# Designing a minibinder against a VCBS repeat-containing protein

The target is a VCBS repeat-containing protein from Alphaproteobacteria.

Target sequence: MQPALGFAVILVLTAPAHARSDIATDLVNLEIAEGCGKAGGRIEPAAAIERDLTGDGLADLVISHEGISCAGGGESSFCGQLCSIKFFVRRGERLELDHELLGRGMTVGAGAIPPINMYAAGGRPGAVKWNGTTFAPANQSARARRGSGP

Starting binder: NPPPLPPGFDEMLDEIARIFGLDRDQLLRMFQRRARRNRGRNSRDEYEEYFEAMEELLRMLLEQFNQFQEYPDDPDFRRRIERFERRLERLR

Predicted starting complex, target first:
Amino acid sequence: MQPALGFAVILVLTAPAHARSDIATDLVNLEIAEGCGKAGGRIEPAAAIERDLTGDGLADLVISHEGISCAGGGESSFCGQLCSIKFFVRRGERLELDHELLGRGMTVGAGAIPPINMYAAGGRPGAVKWNGTTFAPANQSARARRGSGP
Amino acid sequence: NPPPLPPGFDEMLDEIARIFGLDRDQLLRMFQRRARRNRGRNSRDEYEEYFEAMEELLRMLLEQFNQFQEYPDDPDFRRRIERFERRLERLR
């Protein structure tokens, strides 16, 4: 039952998801610097997802400030009740900022053009998905128009 | 050495944060970053860079809140947005 413990455990757990391209690394470092200032900080791997999000075979990038911890303590300055989530689209040799939202609990779903899930104010679930031109709401149960209130 | 904001924009940030119930310092960072992007595209007038950045921030927040049904529980919300837009235009 444990014949390949040394081989399988060591090699199978190595995932390339922790190795970001140079361009994505530069953007992540820029977001950390802007969010934390001169003290710097770090980002959780799950908060910087480099993956094809548009279905074109080129890796894009999503950065959630919720996953940034500043070296001086505290969270990114792009966080309050919610945190900035930035979507960068690969265009040739560059990653270009396409969209910015506020949310928490960001995750990237399954599929060739995956939904990017998050929670908005009040803990409301929502998702965006590439629509061919930009990231836009993914669910069809768009909110009923609340109008002017009462 | 970030430059100080032109007169009026600090108060506009206070008001937009109040309208949407959001953290002012967070909105300031988002606003300043948008102004920097506009500077690289339009160097004719520093004031116009900030004006455009404020319009872009307002548009993003309105889209975000409409998309996620995050509208503040404020019966005067539309009225406050209209007043904010008029005040912003007066800065132009």

All structures and outcomes here are computed, and none has been measured experimentally.

## Helix 2 and the binder's loops

Binder Q26 hydrogen-bonds to the target's backbone at F78 and L82, R37 grazes target L97, and F65 and Y71 make no steady contact. Can Q26R+R37M+F65I+Y71A out-bind the starting design in prediction? No, it falls short. The pose shifts and R26 only brushes the target's loop. Losing the hydrogen bonds may contribute, but the starting design remains our reference, the best so far.

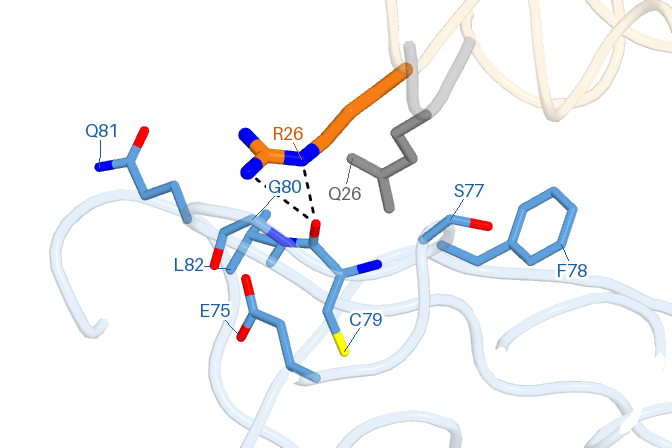
Q26R near target F78, C79 and L82, with the old side chain gray, the new one orange and target residues blue. Only one of the repeated predictions is pictured each time, with dashes for its possible hydrogen bonds; only those that persist from model to model count as bonds in the text.

Binder M30 rests on target F78 and L102, while Q69 grazes target R124. After M30E+Q69G, is predicted binding more or less avid? More avid, it seems, and this becomes the reference. E30 keeps the F78 contact but lies near the target's like-charged E100. In the shifted pose, binder R33 hydrogen-bonds to target S84 and R37 pairs with target E100, perhaps outweighing that repulsion.

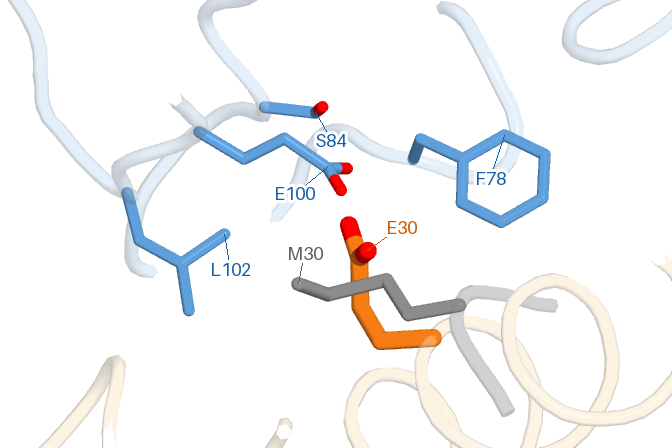
M30E near target F78, S84, E100 and L102.

Binder E70 lies against target R124. Would you expect E70I to give the target a stronger partner? The prediction is an equivalent one, so we keep the reference. Isoleucine also leans on R124, suggesting that this contact needs no negative charge.

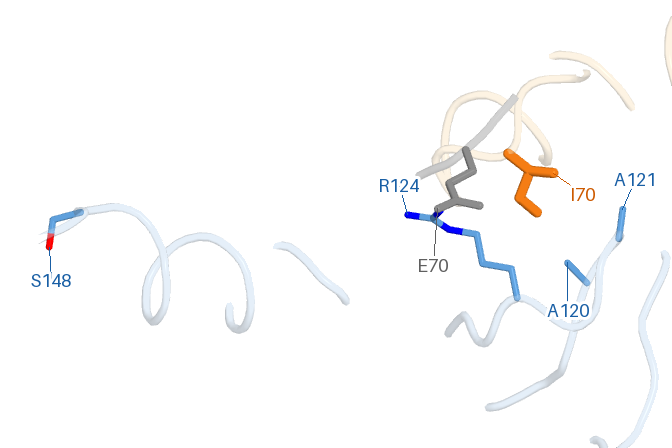
E70I beside target R124.

Binder R29 rests on target S77 and F78 and hydrogen-bonds to the S77 backbone. Can the R29F variant beat the reference? No, its predicted binding falls far short. F29 retains only packing on S77. A phenyl ring cannot donate the hydrogen bond, which probably helps anchor helix 2.

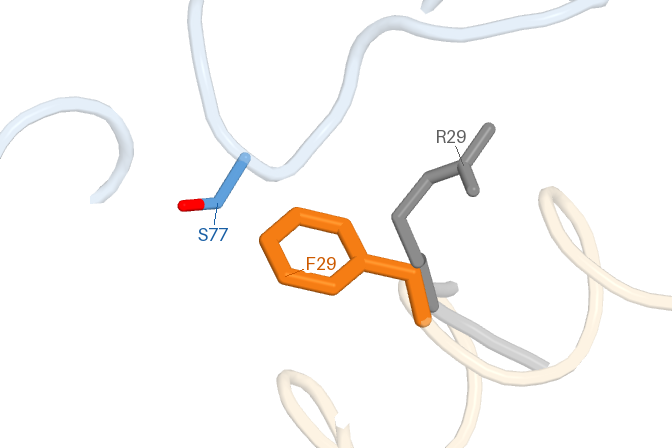
R29F beside target S77, with the old binder laid onto the new pose.

Binder L22 skims target L82 and L102, Q26 bonds to the target's backbone, R37 pairs with target E100, and N66 has no steady partner. What does L22Q+Q26V+R37V+N66D do to predicted binding? It weakens it greatly. V26 packs on target F78 and C79 without hydrogen bonds, V37 loses contact, and binder R29 and R33 lose their hydrogen bonds too. These polar losses may add up.

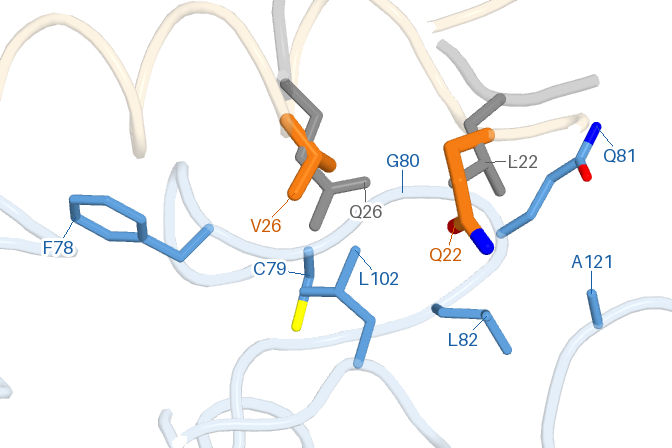
Q26V and L22Q near target F78, C79, L82 and L102.

## Helix 3 and the target's strands

Binder M60 packs on target E100 and L102, and F68 on target M118, A120, P125 and G126. E63 grazes target H99, and E70 meets target R124. Should M60E+E63D+F68I+E70D make a stronger partner? The prediction is a far weaker one, with no reliable binding arrangement. Trading methionine for a charge and an aromatic ring for a smaller side chain plausibly spoils the nonpolar fit.

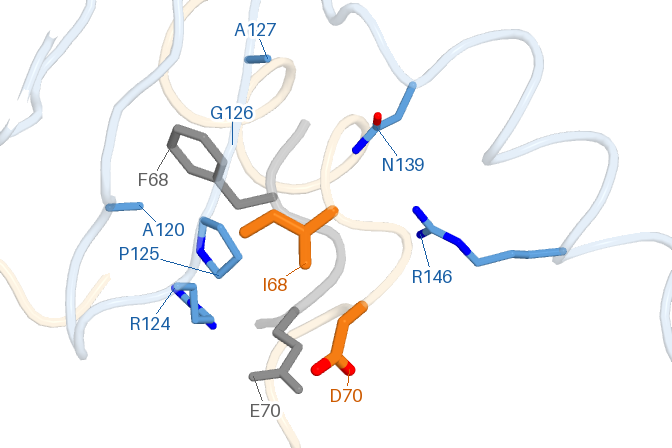
F68I and E70D near target A120, R124, P125 and G126.

Back on helix 2, R29 holds target S77 and F78, and R37 pairs with target E100. Can R29H+R37V out-bind the reference? No, it is predicted to fall well behind. Neither replacement keeps a steady contact, the pose moves, and binder R33 loses target E34 and S84. The arginines' reach and charge probably matter, though this step cannot separate their roles.

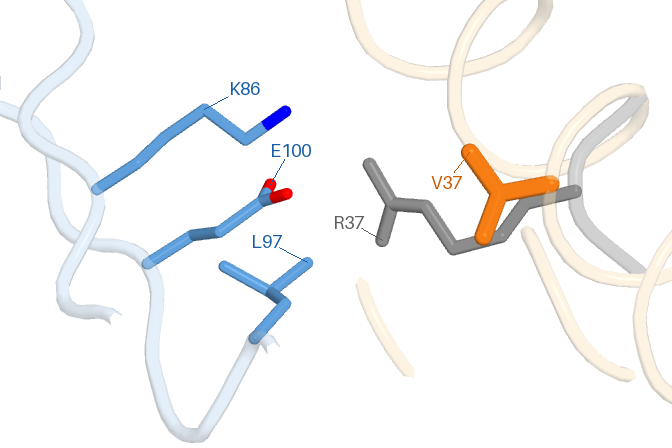
R37V near target K86, L97 and E100.

On helix 3, Q67 packs against target P137. After Q67V, does the modelled binder hold more or less tightly? More tightly, and this is our new reference. V67 settles on target L101, G126 and V128, while binder F68 adds packing on target Y119 and a backbone hydrogen bond to R124. A compact hydrophobic side chain apparently suits this nonpolar patch and helps seat its neighbor.

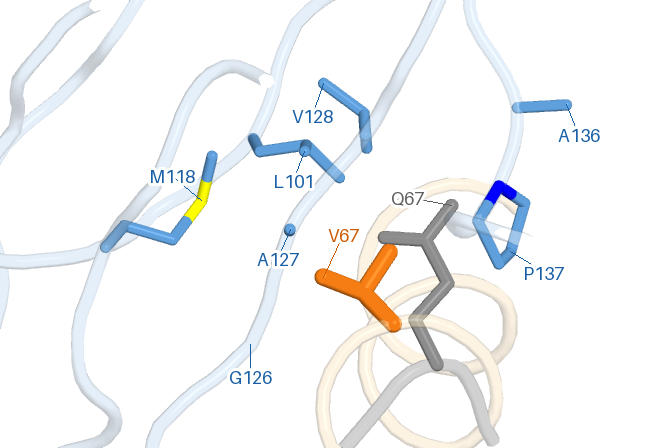
Q67V among target L101, G126, V128 and P137.

## The charged face of helix 2 and the rest of the fold

Binder E30 still touches target F78, close to the target's acidic E100. Would E30I offer a stronger partner? No, a weaker one is predicted. I30 keeps the F78 contact and removes the repulsion, but binder R29, R33 and R37 lose their bonds to target S77, S84 and E100, respectively. The glutamate may help position these arginines.

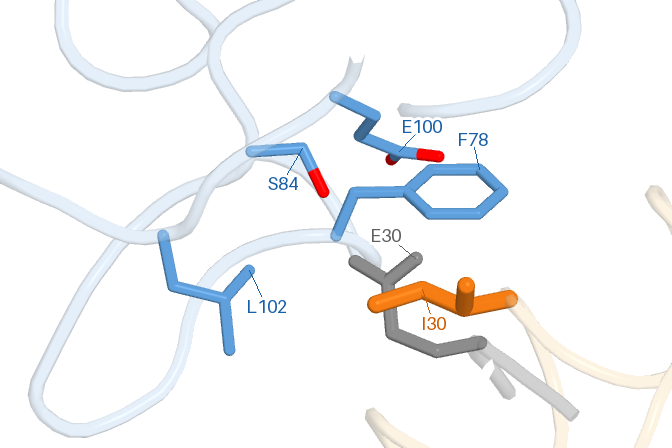
E30I near target F78, S84 and E100.

Binder R29 bonds to target S77, R33 pairs with target E31 and E34, R34 pairs with target E100, and Q64 bonds to the target's L102 backbone. Can R29E+R33L+R34Q+Q64L outdo the reference? No, predicted binding is far poorer, and no convincing pose emerges. Stripping positive charge from a helix that faces glutamates is a likely cause, though Q64's side-chain bonding ability goes too.

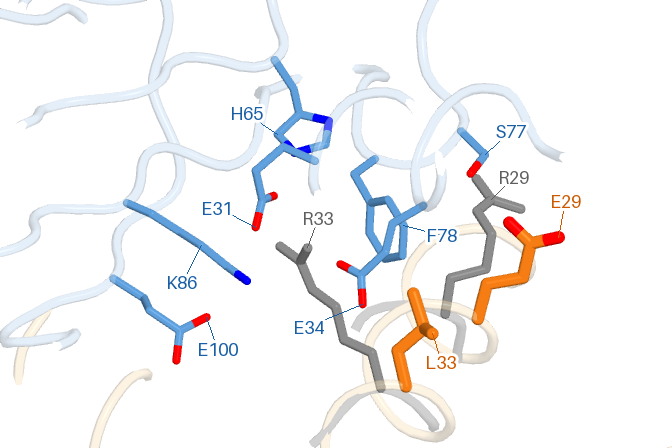
R33L and R29E near target E31, E34, S77 and F78, with the variant laid onto the earlier design's pose.

Binder L22 and L61 brush target L102, M60 covers target E100 to L102, and F68 nestles between target M118 and G126. After L22M+M60P+L61K+F68Y, is binding expected to be more or less avid? Much less, with no dependable placement on the target. Proline may break helix 3, and the added charge or hydroxyl may fit poorly, but none is tested alone.

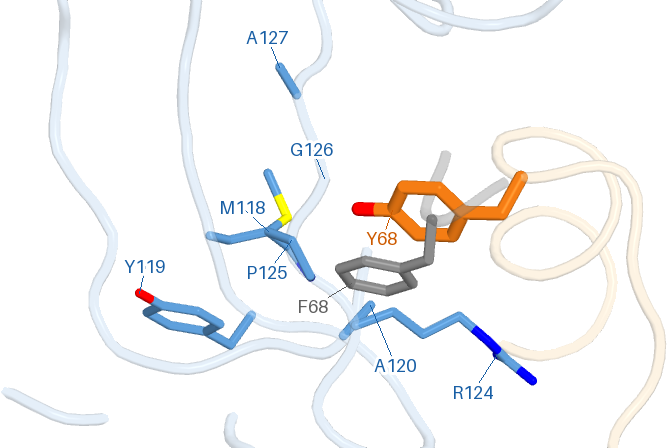
F68Y near target M118, A120, P125 and G126.

Binder D76, on helix 4, has no steady target contact. Does D76E promise a stronger partner? No, the computed result is a tie, and the reference stays. E76 also stays clear of the target, as fits a conservative mutation outside the interface. Binder Q26 loses its bond to target F78 at no evident cost.

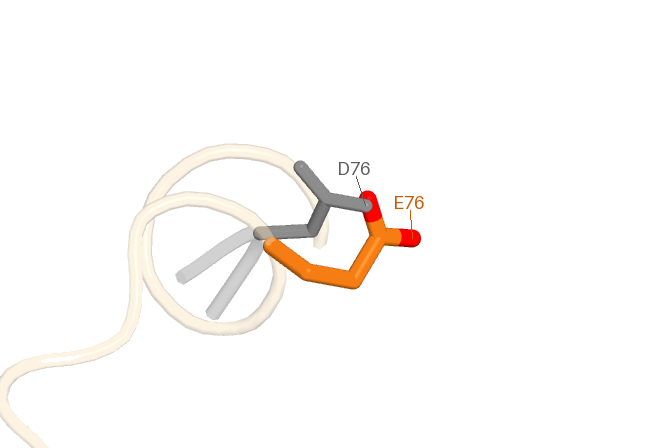
D76E, with no target residue close enough to be drawn.

Binder Q26, R29 and Q64 all hydrogen-bond to the target's backbone, and N66 touches target P137. Can Q26R+R29F+Q64M+N66H surpass the reference? No, it is predicted to fall short. R26 and H66 preserve the old contacts, but F29 and M64 pack without hydrogen bonds, and binder R33 loses its salt bridges to target E31 and E34. Packing alone seems a poor substitute here.

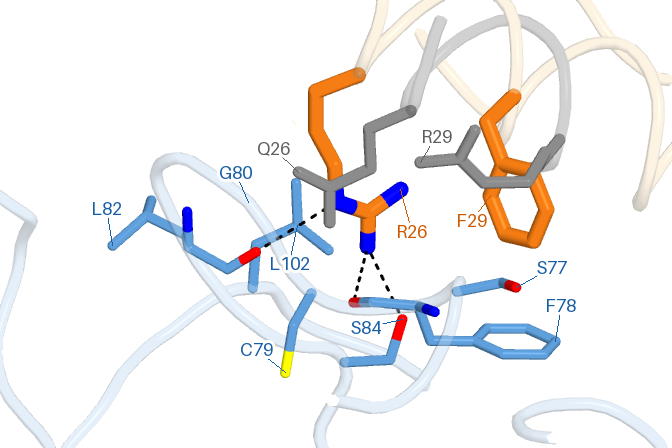
Q26R and R29F near target S77, F78 and L82.

Return to binder E30, resting on target F78. With E30M restoring the original residue, is predicted binding more or less avid? Less avid. M30 regains target L102, yet binder R33 and R37 lose target S84 and E100, just as with isoleucine. This isolates a benefit of E30 and suggests that the polar network outweighs extra hydrophobic contact.

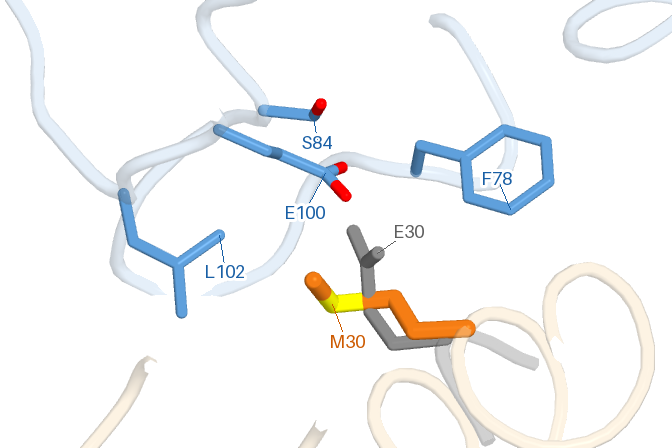
E30M near target F78, S84, E100 and L102.

## Around target L101 and L102

Binder Q26 bonds to the target's backbone at F78 and L82, while Q64 packs on target L101 and L102 and bonds to the latter. Would Q26V+Q64N make a stronger partner? An equivalent one is predicted, so the reference holds. N64 preserves the L102 bond, while V26 barely reaches the target. Q26's bonds thus look dispensable here, perhaps offset by binder D23 and E30 newly packing on target Q81 and L102.

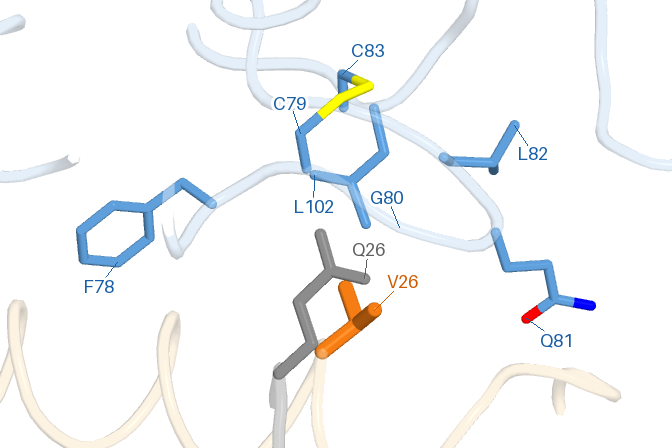
Q26V near target F78, G80, Q81 and L82.

Binder L22 grazes target L102, Y50 has no steady contact, E63 touches target P137, and E70 now forms a salt bridge with target R124. Can L22Q+Y50F+E63F+E70I out-bind the reference? Yes, the prediction says it can, and all four mutations carry forward. F63 spreads across target H99, L101, V128 and P137, while I70 keeps only packing on R124. The aromatic ring covering a largely nonpolar surface is the likeliest explanation, though it is not tested alone.

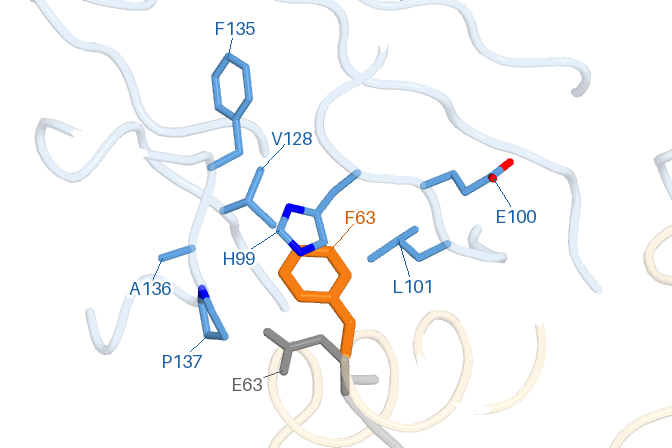
E63F among target H99, L101, V128 and P137.

Binder S43 has no steady contact, and N66 now just skims target P137. After S43G+N66D, does predicted binding rise or fall? Apparently neither, and we keep the reference. G43 stays off the target and D66 remains marginal, so the interface probably depends little on either.

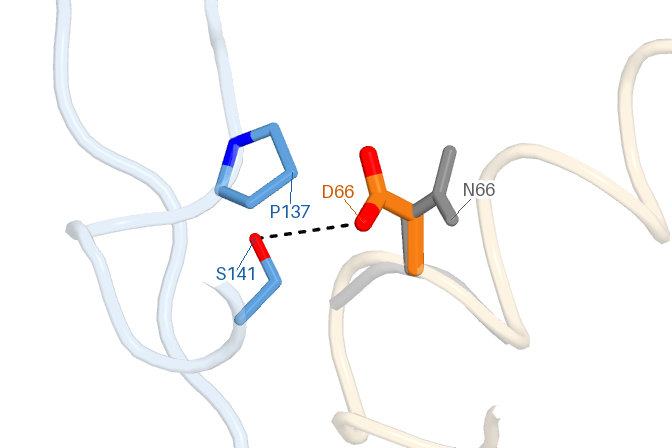
N66D near target P137 and S141.

Binder Q22 lightly touches target L82 and L102. Might Q22E give the target a stronger partner? No, the model finds an equivalent one, and Q22 stays. E22 makes the same glancing contacts, probably too slight for its charge to matter.

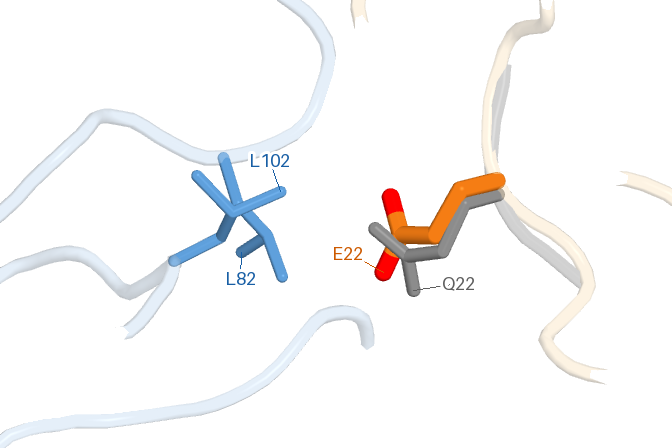
Q22E near target L82 and L102.

## What this target wants from a binder

The best design carries L22Q+M30E+Y50F+E63F+Q67V+Q69G+E70I and is predicted to bind far better than the start, with a confidently modelled interface.

Final binder: NPPPLPPGFDEMLDEIARIFGQDRDQLLREFQRRARRNRGRNSRDEYEEFFEAMEELLRMLLFQFNVFGIYPDDPDFRRRIERFERRLERLR

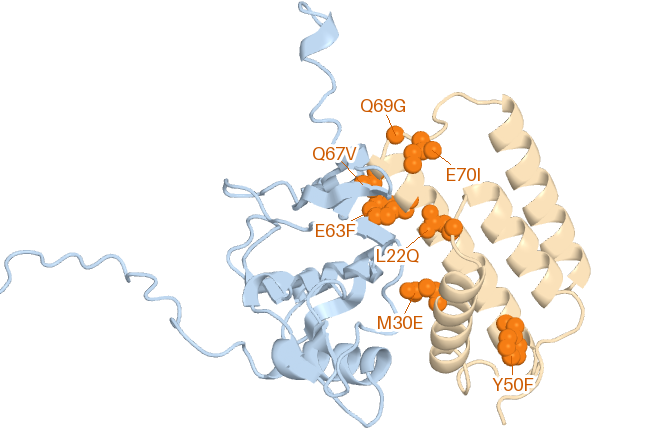
The final complex, with the target pale blue, the binder pale orange and side chains that differ from the start as orange spheres.

On helix 2, the predictions favor long, charged side chains. R29 bonds to the target's S77 backbone and packs on F78, R33 reaches target E31, E34 and S84, and R34 pairs with target E100. Among them, position 30 prefers glutamate to methionine or isoleucine, despite the like charge nearby.

On helix 3, they favor nonpolar coverage of the target's strands: M60 over target L101 and L102, aromatic F63 and compact V67 around target L101 and V128, and F68 against target M118 to A120 and P125. Position 64 supplies an amide, glutamine or asparagine, to bond with the target's L102 backbone.

Binder positions 22, 43, 66, 70 and 76 tolerate the mutations tried alone or in pairs. The predictions argue against replacing R29 or making position 30 hydrophobic. Less certainly, since those mutations come in groups, they also discourage removing the other helix 2 arginines or disturbing M60 and F68.